# Shaping a nanobody against a DUF2513 domain-containing protein

The nanobody in this study covers a mostly helical surface on a DUF2513 domain-containing protein from Negativicutes. The surface includes leucines and lysines near the C terminus, a largely polar central stretch, and a phenylalanine beside charged residues near the N terminus.

Target sequence: MKLNYDLIREILFKIEEISDGYTNYESQSFVEECFPEYPNNVVLYHLKYLRQSKLIEPMDSDWIIDLTPQGHEYLNNIRTDTAWSQVKTKIQPLGSVALSVVAEVAKSLALSKLGL

Starting nanobody: QVQLVESGGGSVQAGGSLRLSCAASGKLGDNYIVGWFRQAPGKEREGVAALMVFSRETYYADSVKGRFTVSLDNAKNTVYLQMNSLKPEDTALYYCAALRKGYGRGSDDDGLFYWGQGTQVTVSA

A model of the two together, with the target as the first chain:
């Protein structure tokens, strides 16, 4: 399935919003309650991708507890709509890329503001 | 709000070393990029080195790669710039800077810069 980077960003925001560090959310319930506008299989596909990318925890089950430290950093790199729009412009011609590439593009744009 | 205070500037002969320190009054959270800028007389201010607080990844201007090292001591809340093999062209006023990334989605603000007052580095031939 082609990655939807906007959906990935929305999923990470939702997990950040609802997480208390303790509560387990079942993935099917999370999808149905938080993303009813998407087909369930699309959101579940992206949740699997986020686990494999180590951005959400736990990585070895269908539960959702929290963002990982790496997930927080990824989201912070693309948090504002301005930053996200700039990143999408840079990644669009690259086709389908790993989230590590998206993160590096975002870091490069931030560093350019520091003259680096 | 974060306040930054630099120290460690001074005069040194070419080939020498200096270590700049930047004490932060507030915690430098994971959403910060910290770094050093410099401004030589009659030139524009330029970025020298930066460190991503979360990952500890470091970045350098080409002119200083291999000679300068930026680091962060979390316990002291202090950013360092170790400068080795100094050259006369490194003479400048050096600023500590912190960029806080992101406020929240829907914000058009890409973050806030906090600046120190600067510390002078003079490298004589």
């Amino acid at each position: 399935m082609k990655l939807n980077y906007d959906l990935i960003r929305e999923i990470l925001f939702k997990i950040e919003e609802i997480s208390d560090g303790y509560t387990n959310y079942e993935s099917q319930s999370f999808v149905e309650e938080c993303f009813p506008e998407y087909p369930n299989n699309v959101v579940l596909y992206h949740l699997k991708y986020l686990r494999q990318s180590k951005l959400i925890e736990p990585m070895d089950s269908d539960w959702i507890i929290d963002l990982t430290p790496q997930g927080h950093e990824y989201l912070n790199n693309i948090r504002t709509d301005t930053a996200w729009s700039q990143v999408k412009t840079k990644i669009q011609p690259l086709g389908s890329v790993a989230l590590s590439v998206v993160a590096e593009v975002a870091k490069s744009l931030a560093l350019s503001k520091l003259g680096l | 709000q974060v306040q930054l205070v630099e120290s460690g500037g001074g005069s040194v002969q070419a080939g020498g070393s200096l270590r700049l320190s930047c004490a932060a009054s507030g915690k430098l959270g994971d959403n910060y990029i910290v770094g050093w800028f410099r401004q030589a007389p009659g030139k524009e201010r330029e970025g020298v080195a930066a460190l991503m607080v979360f990952s500890r990844e470091t970045y350098y201007a080409d002119s200083v790669k291999g000679r300068f090292t930026v680091s962060l001591d979390n316990a002291k809340n202090t950013v360092y710039l170790q400068m080795n093999s100094l050259k006369p062209e490194d003479t400048a006023l050096y600023y500590c800077a912190a960029l806080r990334k992101g406020y929240g989605r829907g914000s058009d603000d890409d973050g806030l810069f906090y600046w120190g007052q600067g510390t002078q580095v003079t490298v004589s031939a």

Residues are numbered sequentially along each chain, not by an antibody scheme, and belong to the binder unless marked as the target's. Every structure and outcome is a computed prediction, not a laboratory measurement.

At the start, I33 in CDR1, F37 in the framework and F113 in CDR3 gather around target L114. M52 and Y59 in CDR2 cover target L111, while R105 in CDR3 forms a salt bridge with target E10.

## 1. Position 107

With S to F at position 107, predicted affinity is lower than for the starting design. The CDR3 serine only grazes target T80, D81 and T82. A large nonpolar ring may suit this polar edge poorly, but the candidate cannot be placed reliably on the target. Serine stays.

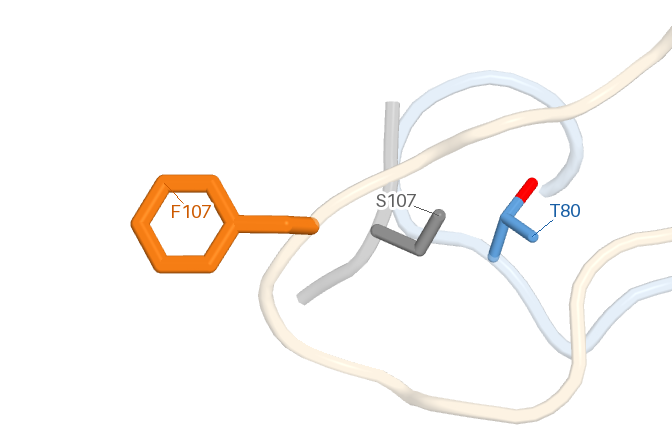
S to F at position 107 is shown near target T80, with the old side chain gray, the new one orange and the target residue blue. Throughout, dashed lines are the polar contacts of just the one model drawn; the discussion ignores those that don't recur across predictions.

## 2. Positions 52, 54, 55 and 59

Binding is examined for M to Y at position 52, F to T at 54, S to K at 55 and Y to I at 59, and the predicted result is a loss. These CDR2 substitutions replace side chains resting on target P69, E73, K107 and L111. No dependable binding geometry emerges, and the loss cannot be assigned to any one of them.

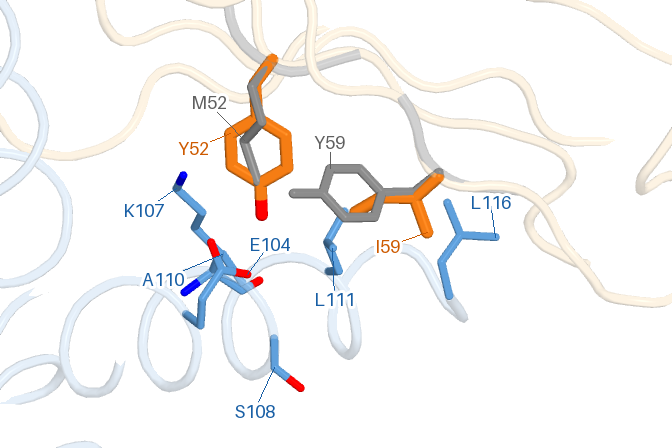
Y to I at position 59 and M to Y at 52 are laid onto the earlier pose, near target K107, A110 and L111.

## 3. Positions 52, 59 and 113

Together, M to W at position 52, Y to V at 59 and F to Q at 113 are predicted to be detrimental to binding. The original residues cover target K107, L111, K113 and L114. Small valine and polar glutamine may shield the leucines less well, although the new contacts are uncertain.

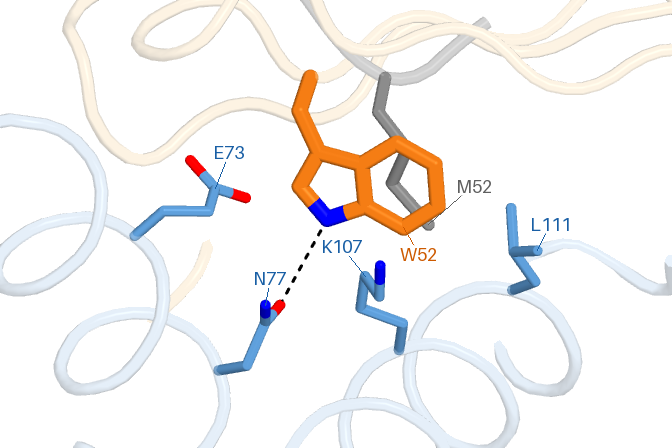
M to W at position 52 is shown with target E73, N77, K107 and L111.

## 4. Position 59

For Y to I at position 59 alone, predicted affinity is lower than for the starting design, still the best so far. Tyrosine lies against target L111, whereas the isoleucine candidate has no reliable placement. Hydrophobicity alone seems insufficient here, and the ring's reach or flat face probably matters.

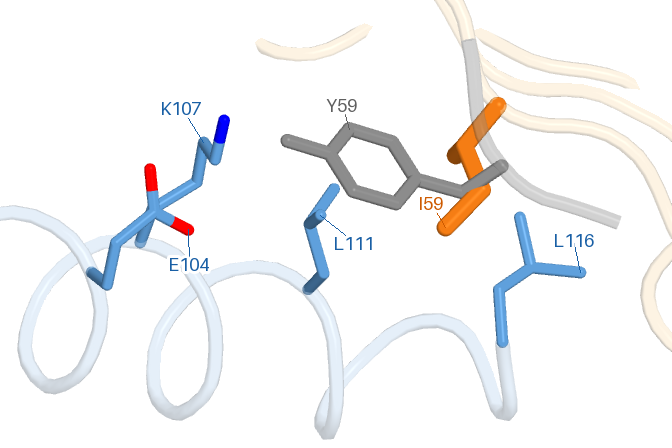
Y to I at position 59 is shown with target E104, K107, L111 and L116.

## 5. Position 101

Modelling K to Q at position 101 gives a large gain in binding. This CDR3 residue keeps its hydrogen bond to target N77 and now also rests against target N76. Elsewhere, A50 meets target L114, and F54 loses its packing with target E73. A neutral amide that both donates and accepts hydrogen bonds plausibly suits these asparagines, and costs less to bury than a charge. This candidate becomes the best design so far.

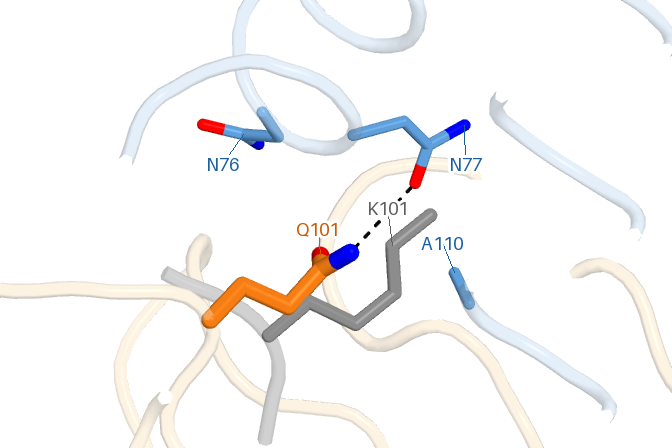
K to Q at position 101 is shown with target N76, N77 and A110.

## 6. Positions 30, 55, 106 and 107

Applied to this binder, D to G at position 30, S to A at 55, G to P at 106 and S to G at 107 are predicted to harm binding. G30 gains a backbone hydrogen bond to target N76, P106 remains peripheral, and G107 makes no lasting contact. Alanine touches target E73 but cannot keep the hydrogen bond made by S55. The salt bridge from D110 to target K113 also disappears, as does A50's contact with target L114. These losses may outweigh the new bond.

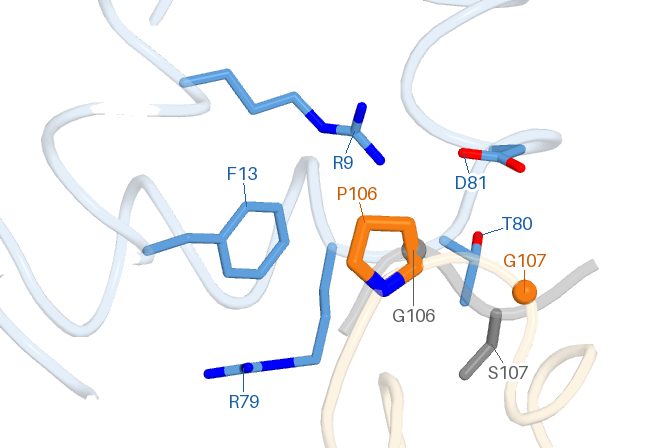
G to P at position 106 and S to G at 107 are shown with target R9, F13, R79, T80 and D81.

## 7. Positions 52, 105 and 108

With M to T at position 52, R to S at 105 and D to Y at 108, predicted affinity is far lower than for the best design so far. D108 has no stable partner, but M52 lies across target E73, K107 and L111, and R105 engages target E10 and F13. Their shorter replacements probably cannot reach as far, though the modelled complex is too uncertain to confirm this.

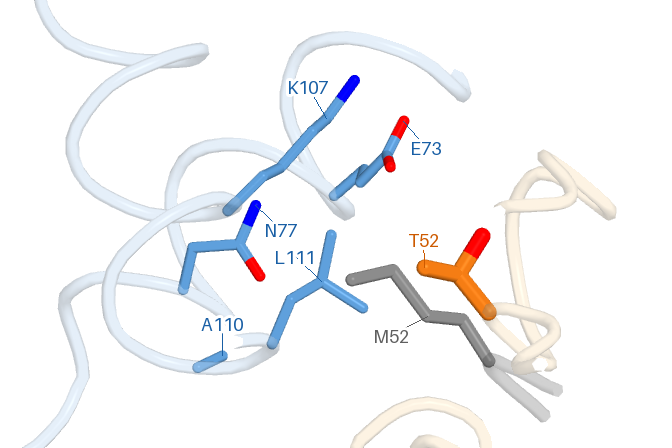
M to T at position 52 is shown with target E73, K107 and L111.

## 8. Positions 34, 54 and 103

For V to L at position 34, F to A at 54 and Y to V at 103, the computed result is a large gain in binding. F54 touches target P69 and H72, whereas A54 sits against target H72 and E73, and neighbouring S55 adds packing on that glutamate. L34 makes no lasting contact, and V103 only brushes target R79. Some packing with target A110, K113 and L114 is lost. Removing bulk may let CDR2 settle better, but no substitution is tested alone. All three carry forward.

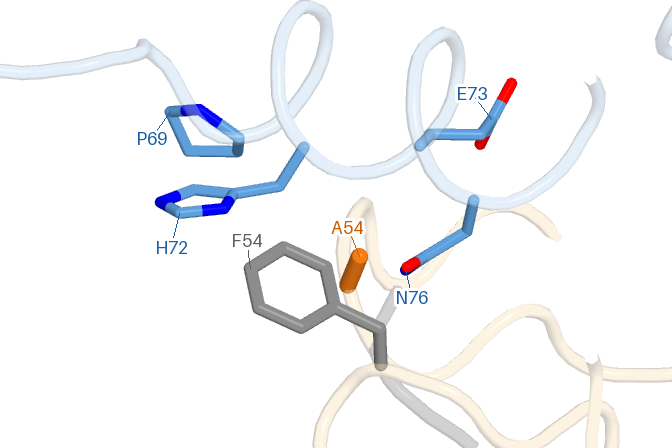
F to A at position 54 is shown with target P69, H72, E73 and N76.

## 9. Positions 52, 102 and 103

The combination of M to W at position 52, G to N at 102 and V to D at 103 is predicted to weaken binding. Tryptophan retains methionine's partners and adds a hydrogen bond to target N77, while both CDR3 positions stay marginal. Target K107 gains a salt bridge with E57 but loses packing with Y59. These contacts do not readily explain the loss.

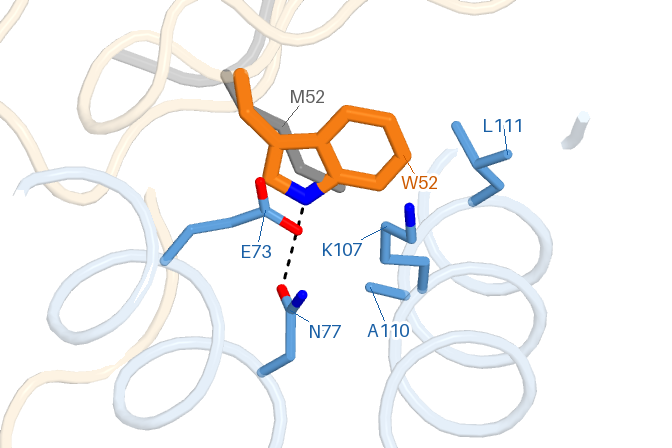
M to W at position 52 is shown with target E73, N77, K107 and L111.

## 10. Position 30

With D to Y at position 30, predicted affinity is similar to that of the best design so far. The CDR1 backbone hydrogen bond to target N76 persists with either side chain. The ring adds contact with target H72, and D110 bonds to target T80, without evident benefit. Aspartate stays.

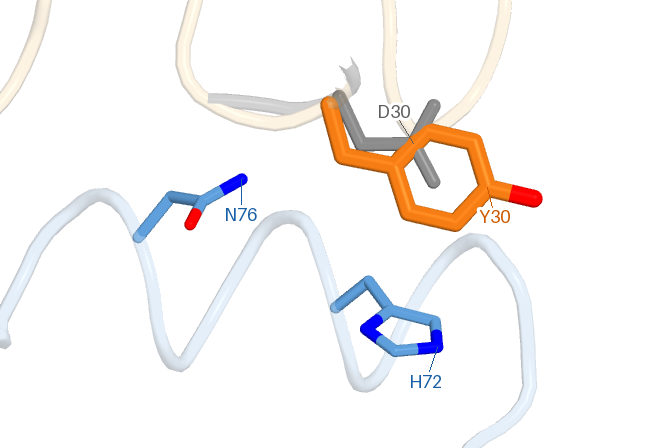
D to Y at position 30 is shown with target H72 and N76.

## 11. Positions 33, 54 and 59

Binding is examined for I to W at position 33, A to Y at 54 and Y to T at 59, and the prediction is a large loss. Larger rings may crowd the places where I33 meets target L114 and A54 meets target H72 and E73. Threonine also removes the ring covering target K107 and L111. Without a trustworthy structure, these explanations remain tentative.

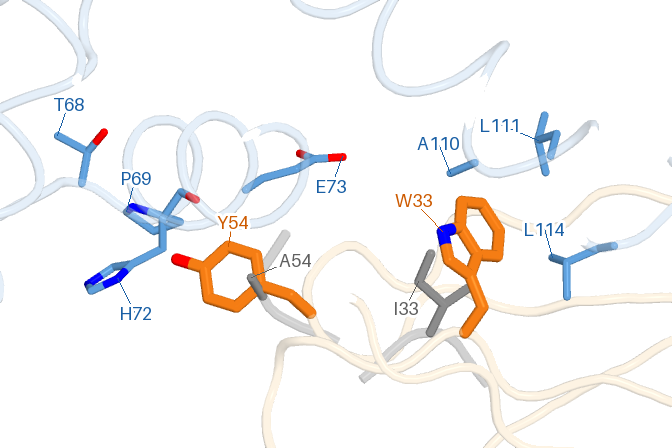
A to Y at position 54 and I to W at 33 are shown with target H72, E73 and L114.

## 12. Positions 29, 52, 55 and 57

Together, G to F at position 29, M to F at 52, S to T at 55 and E to G at 57 are predicted to benefit binding. F52 keeps methionine's partners and also reaches target A110. T55 preserves the hydrogen bond to target E73 while adding contact with target P69 and Q70. Neither F29 nor G57 engages the target consistently. Fuller CDR2 packing is a plausible cause, though the credit belongs to the group, which carries forward.

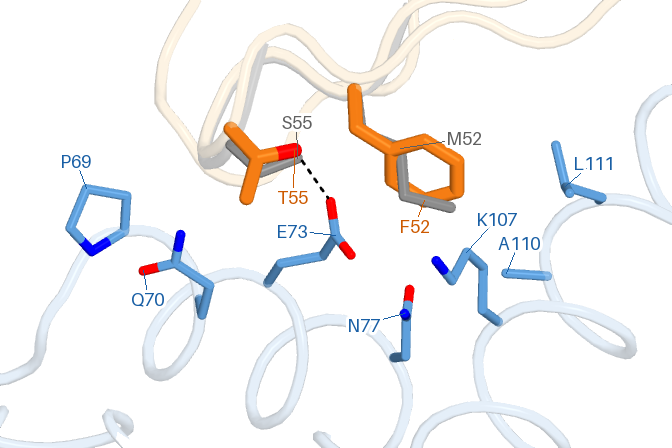
M to F at position 52 and S to T at 55 are shown with target P69, Q70, E73, A110 and L111.

## 13. Position 55

For T to I at position 55, predicted affinity is far lower than for the best design so far. Isoleucine still touches target P69, Q70 and E73, but has no hydroxyl to bond with the glutamate. Elsewhere, F52 loses contact with target K107, and R105 loses its backbone bond to target D81 as G104 gains one to target R79. The likeliest cause is covering a carboxylate while removing its hydrogen bond partner.

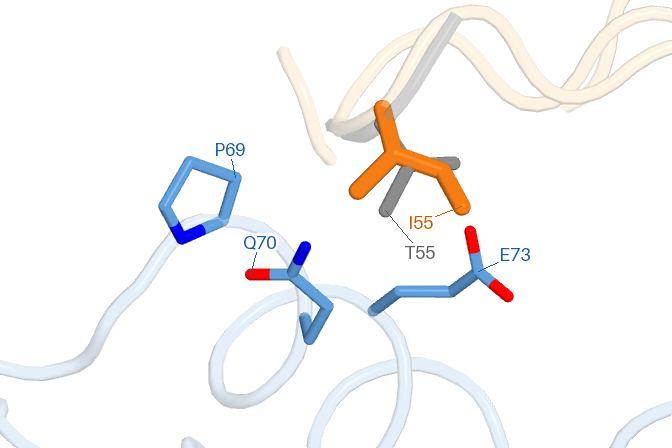
T to I at position 55 is shown with target P69, Q70 and E73.

## 14. Positions 31, 52, 104 and 105

Modelling N to D at position 31, F to Y at 52, G to P at 104 and R to Q at 105 gives a large loss in binding. Y52 bonds to target N77 but leaves target K107, A110 and L111. Q105 keeps contact with target F13, but the salt bridge to target E10 becomes a hydrogen bond. D31 and P104 make little or no contact, and A54, T55 and L99 lose some packing. New hydrogen bonds apparently fail to compensate for the lost packing and charge pairing.

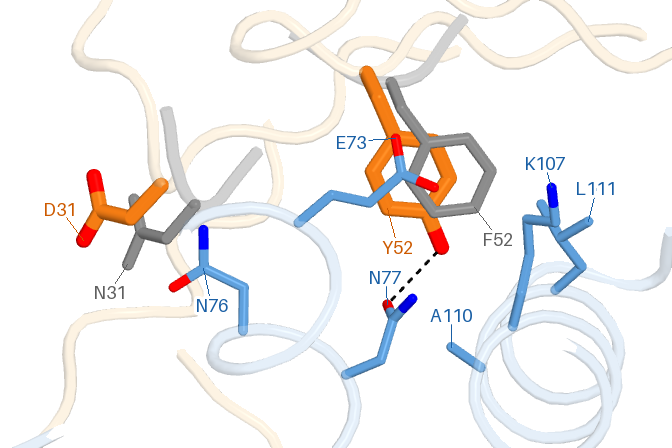
F to Y at position 52 and N to D at 31 are shown with target E73, N76, N77 and L111.

## 15. Positions 31, 35, 52 and 59

Applied together, N to D at position 31, G to E at 35, F to Y at 52 and Y to H at 59 are predicted to be strongly detrimental to binding. G35 lies at the edge of target L114, where glutamate would bring bulk and charge, and both rings covering target L111 are altered. Added polarity may disrupt this nonpolar patch, but the candidate's placement is unresolved.

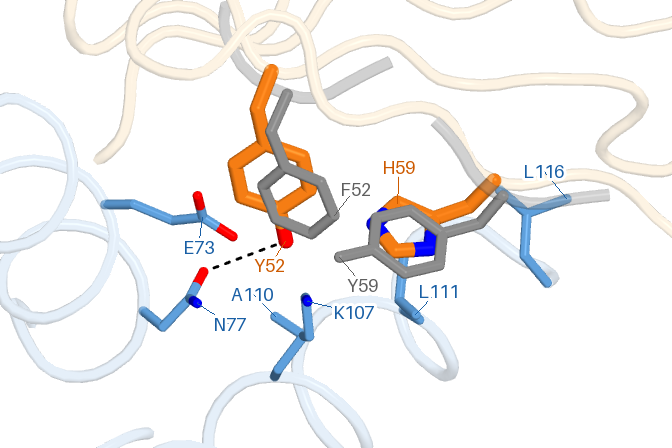
F to Y at position 52 and Y to H at 59 are shown with target K107, A110 and L111.

## 16. Position 103

With V to P at position 103, expected affinity is similar to that of the best design so far. Valine only skims target R79, and proline has no regular partner, so there seems little to lose. Valine stays.

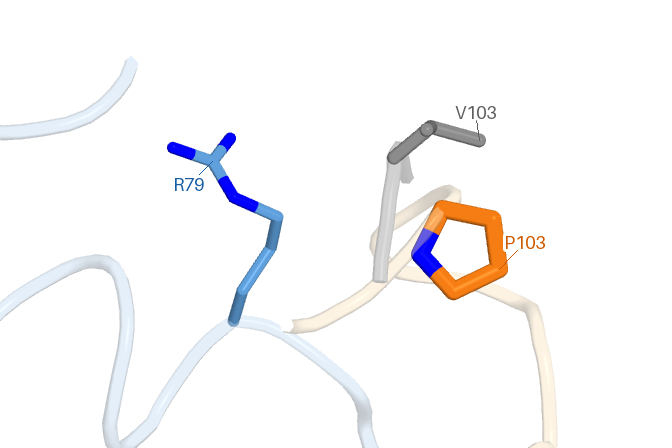
V to P at position 103 is shown with target R79.

## 17. Positions 33, 54, 55 and 113

For I to F at position 33, A to L at 54, T to W at 55 and F to Y at 113, the computed result is a large loss in binding. Each substitution enlarges a side chain already touching target E73 or L114, and tryptophan removes the hydroxyl at 55. Crowding and a lost hydrogen bond are plausible causes, although no reliable complex is obtained.

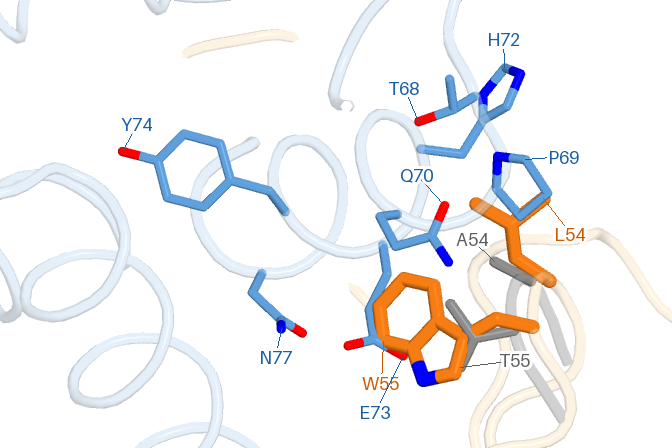
T to W at position 55 and A to L at 54 are laid onto the earlier pose, near target P69, Q70, H72 and E73.

## 18. Position 31

On its own, N to T at position 31 is predicted to be neutral for binding. Threonine sits more firmly against target N76, but T55 loses contact with target Q70, and the backbone bond with target D81 passes from R105 to S107. These small changes appear to balance, and asparagine stays.

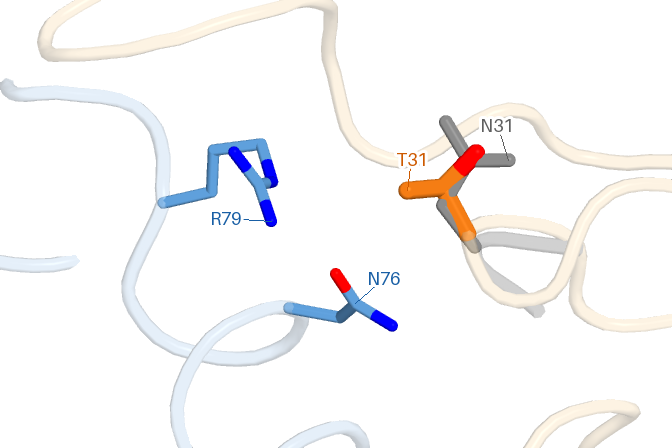
N to T at position 31 is shown with target N76 and R79.

## The final design and what the target wants

Candidate 12 is the overall best, with far better predicted binding than the start. It combines Q101 from candidate 5, L34, A54 and V103 from candidate 8, and its own F29, F52, T55 and G57. Its interface is modelled with confidence.

Final sequence: QVQLVESGGGSVQAGGSLRLSCAASGKLFDNYILGWFRQAPGKEREGVAALFVATRGTYYADSVKGRFTVSLDNAKNTVYLQMNSLKPEDTALYYCAALRQGVGRGSDDDGLFYWGQGTQVTVSA

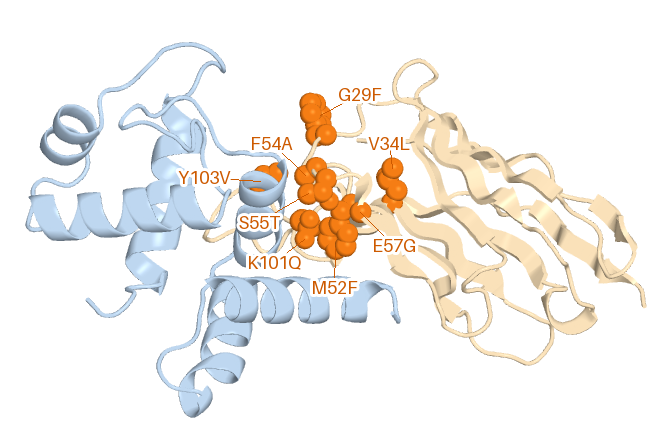
The final complex shows the target in pale blue and the binder in pale orange, with side chains that differ from the start as orange spheres.

The predictions favor nonpolar cover for the target's C-terminal helix, with F52 and Y59 over target L111, and I33, F37 and F113 around target L114. Along the central helix they favor neutral hydrogen bonding groups: glutamine at 101 for target N77, and a small hydroxyl-bearing residue at 55 for target E73, with alanine beside it at 54. Arginine at 105 supplies charge for target E10 and packing for target F13. The evidence is clearest at positions 55, 59 and 101, where single substitutions change the outcome.

The predictions argue against removing the hydroxyl at 55 or exchanging tyrosine at 59 for a branched side chain. Less directly, grouped substitutions caution against tyrosine, tryptophan or threonine at 52, losing the charge at 105, and adding bulk at 33 and 54. Extra contacts at 30 and 31 bring no predicted gain, and new hydrogen bonds appear a poor trade for established packing.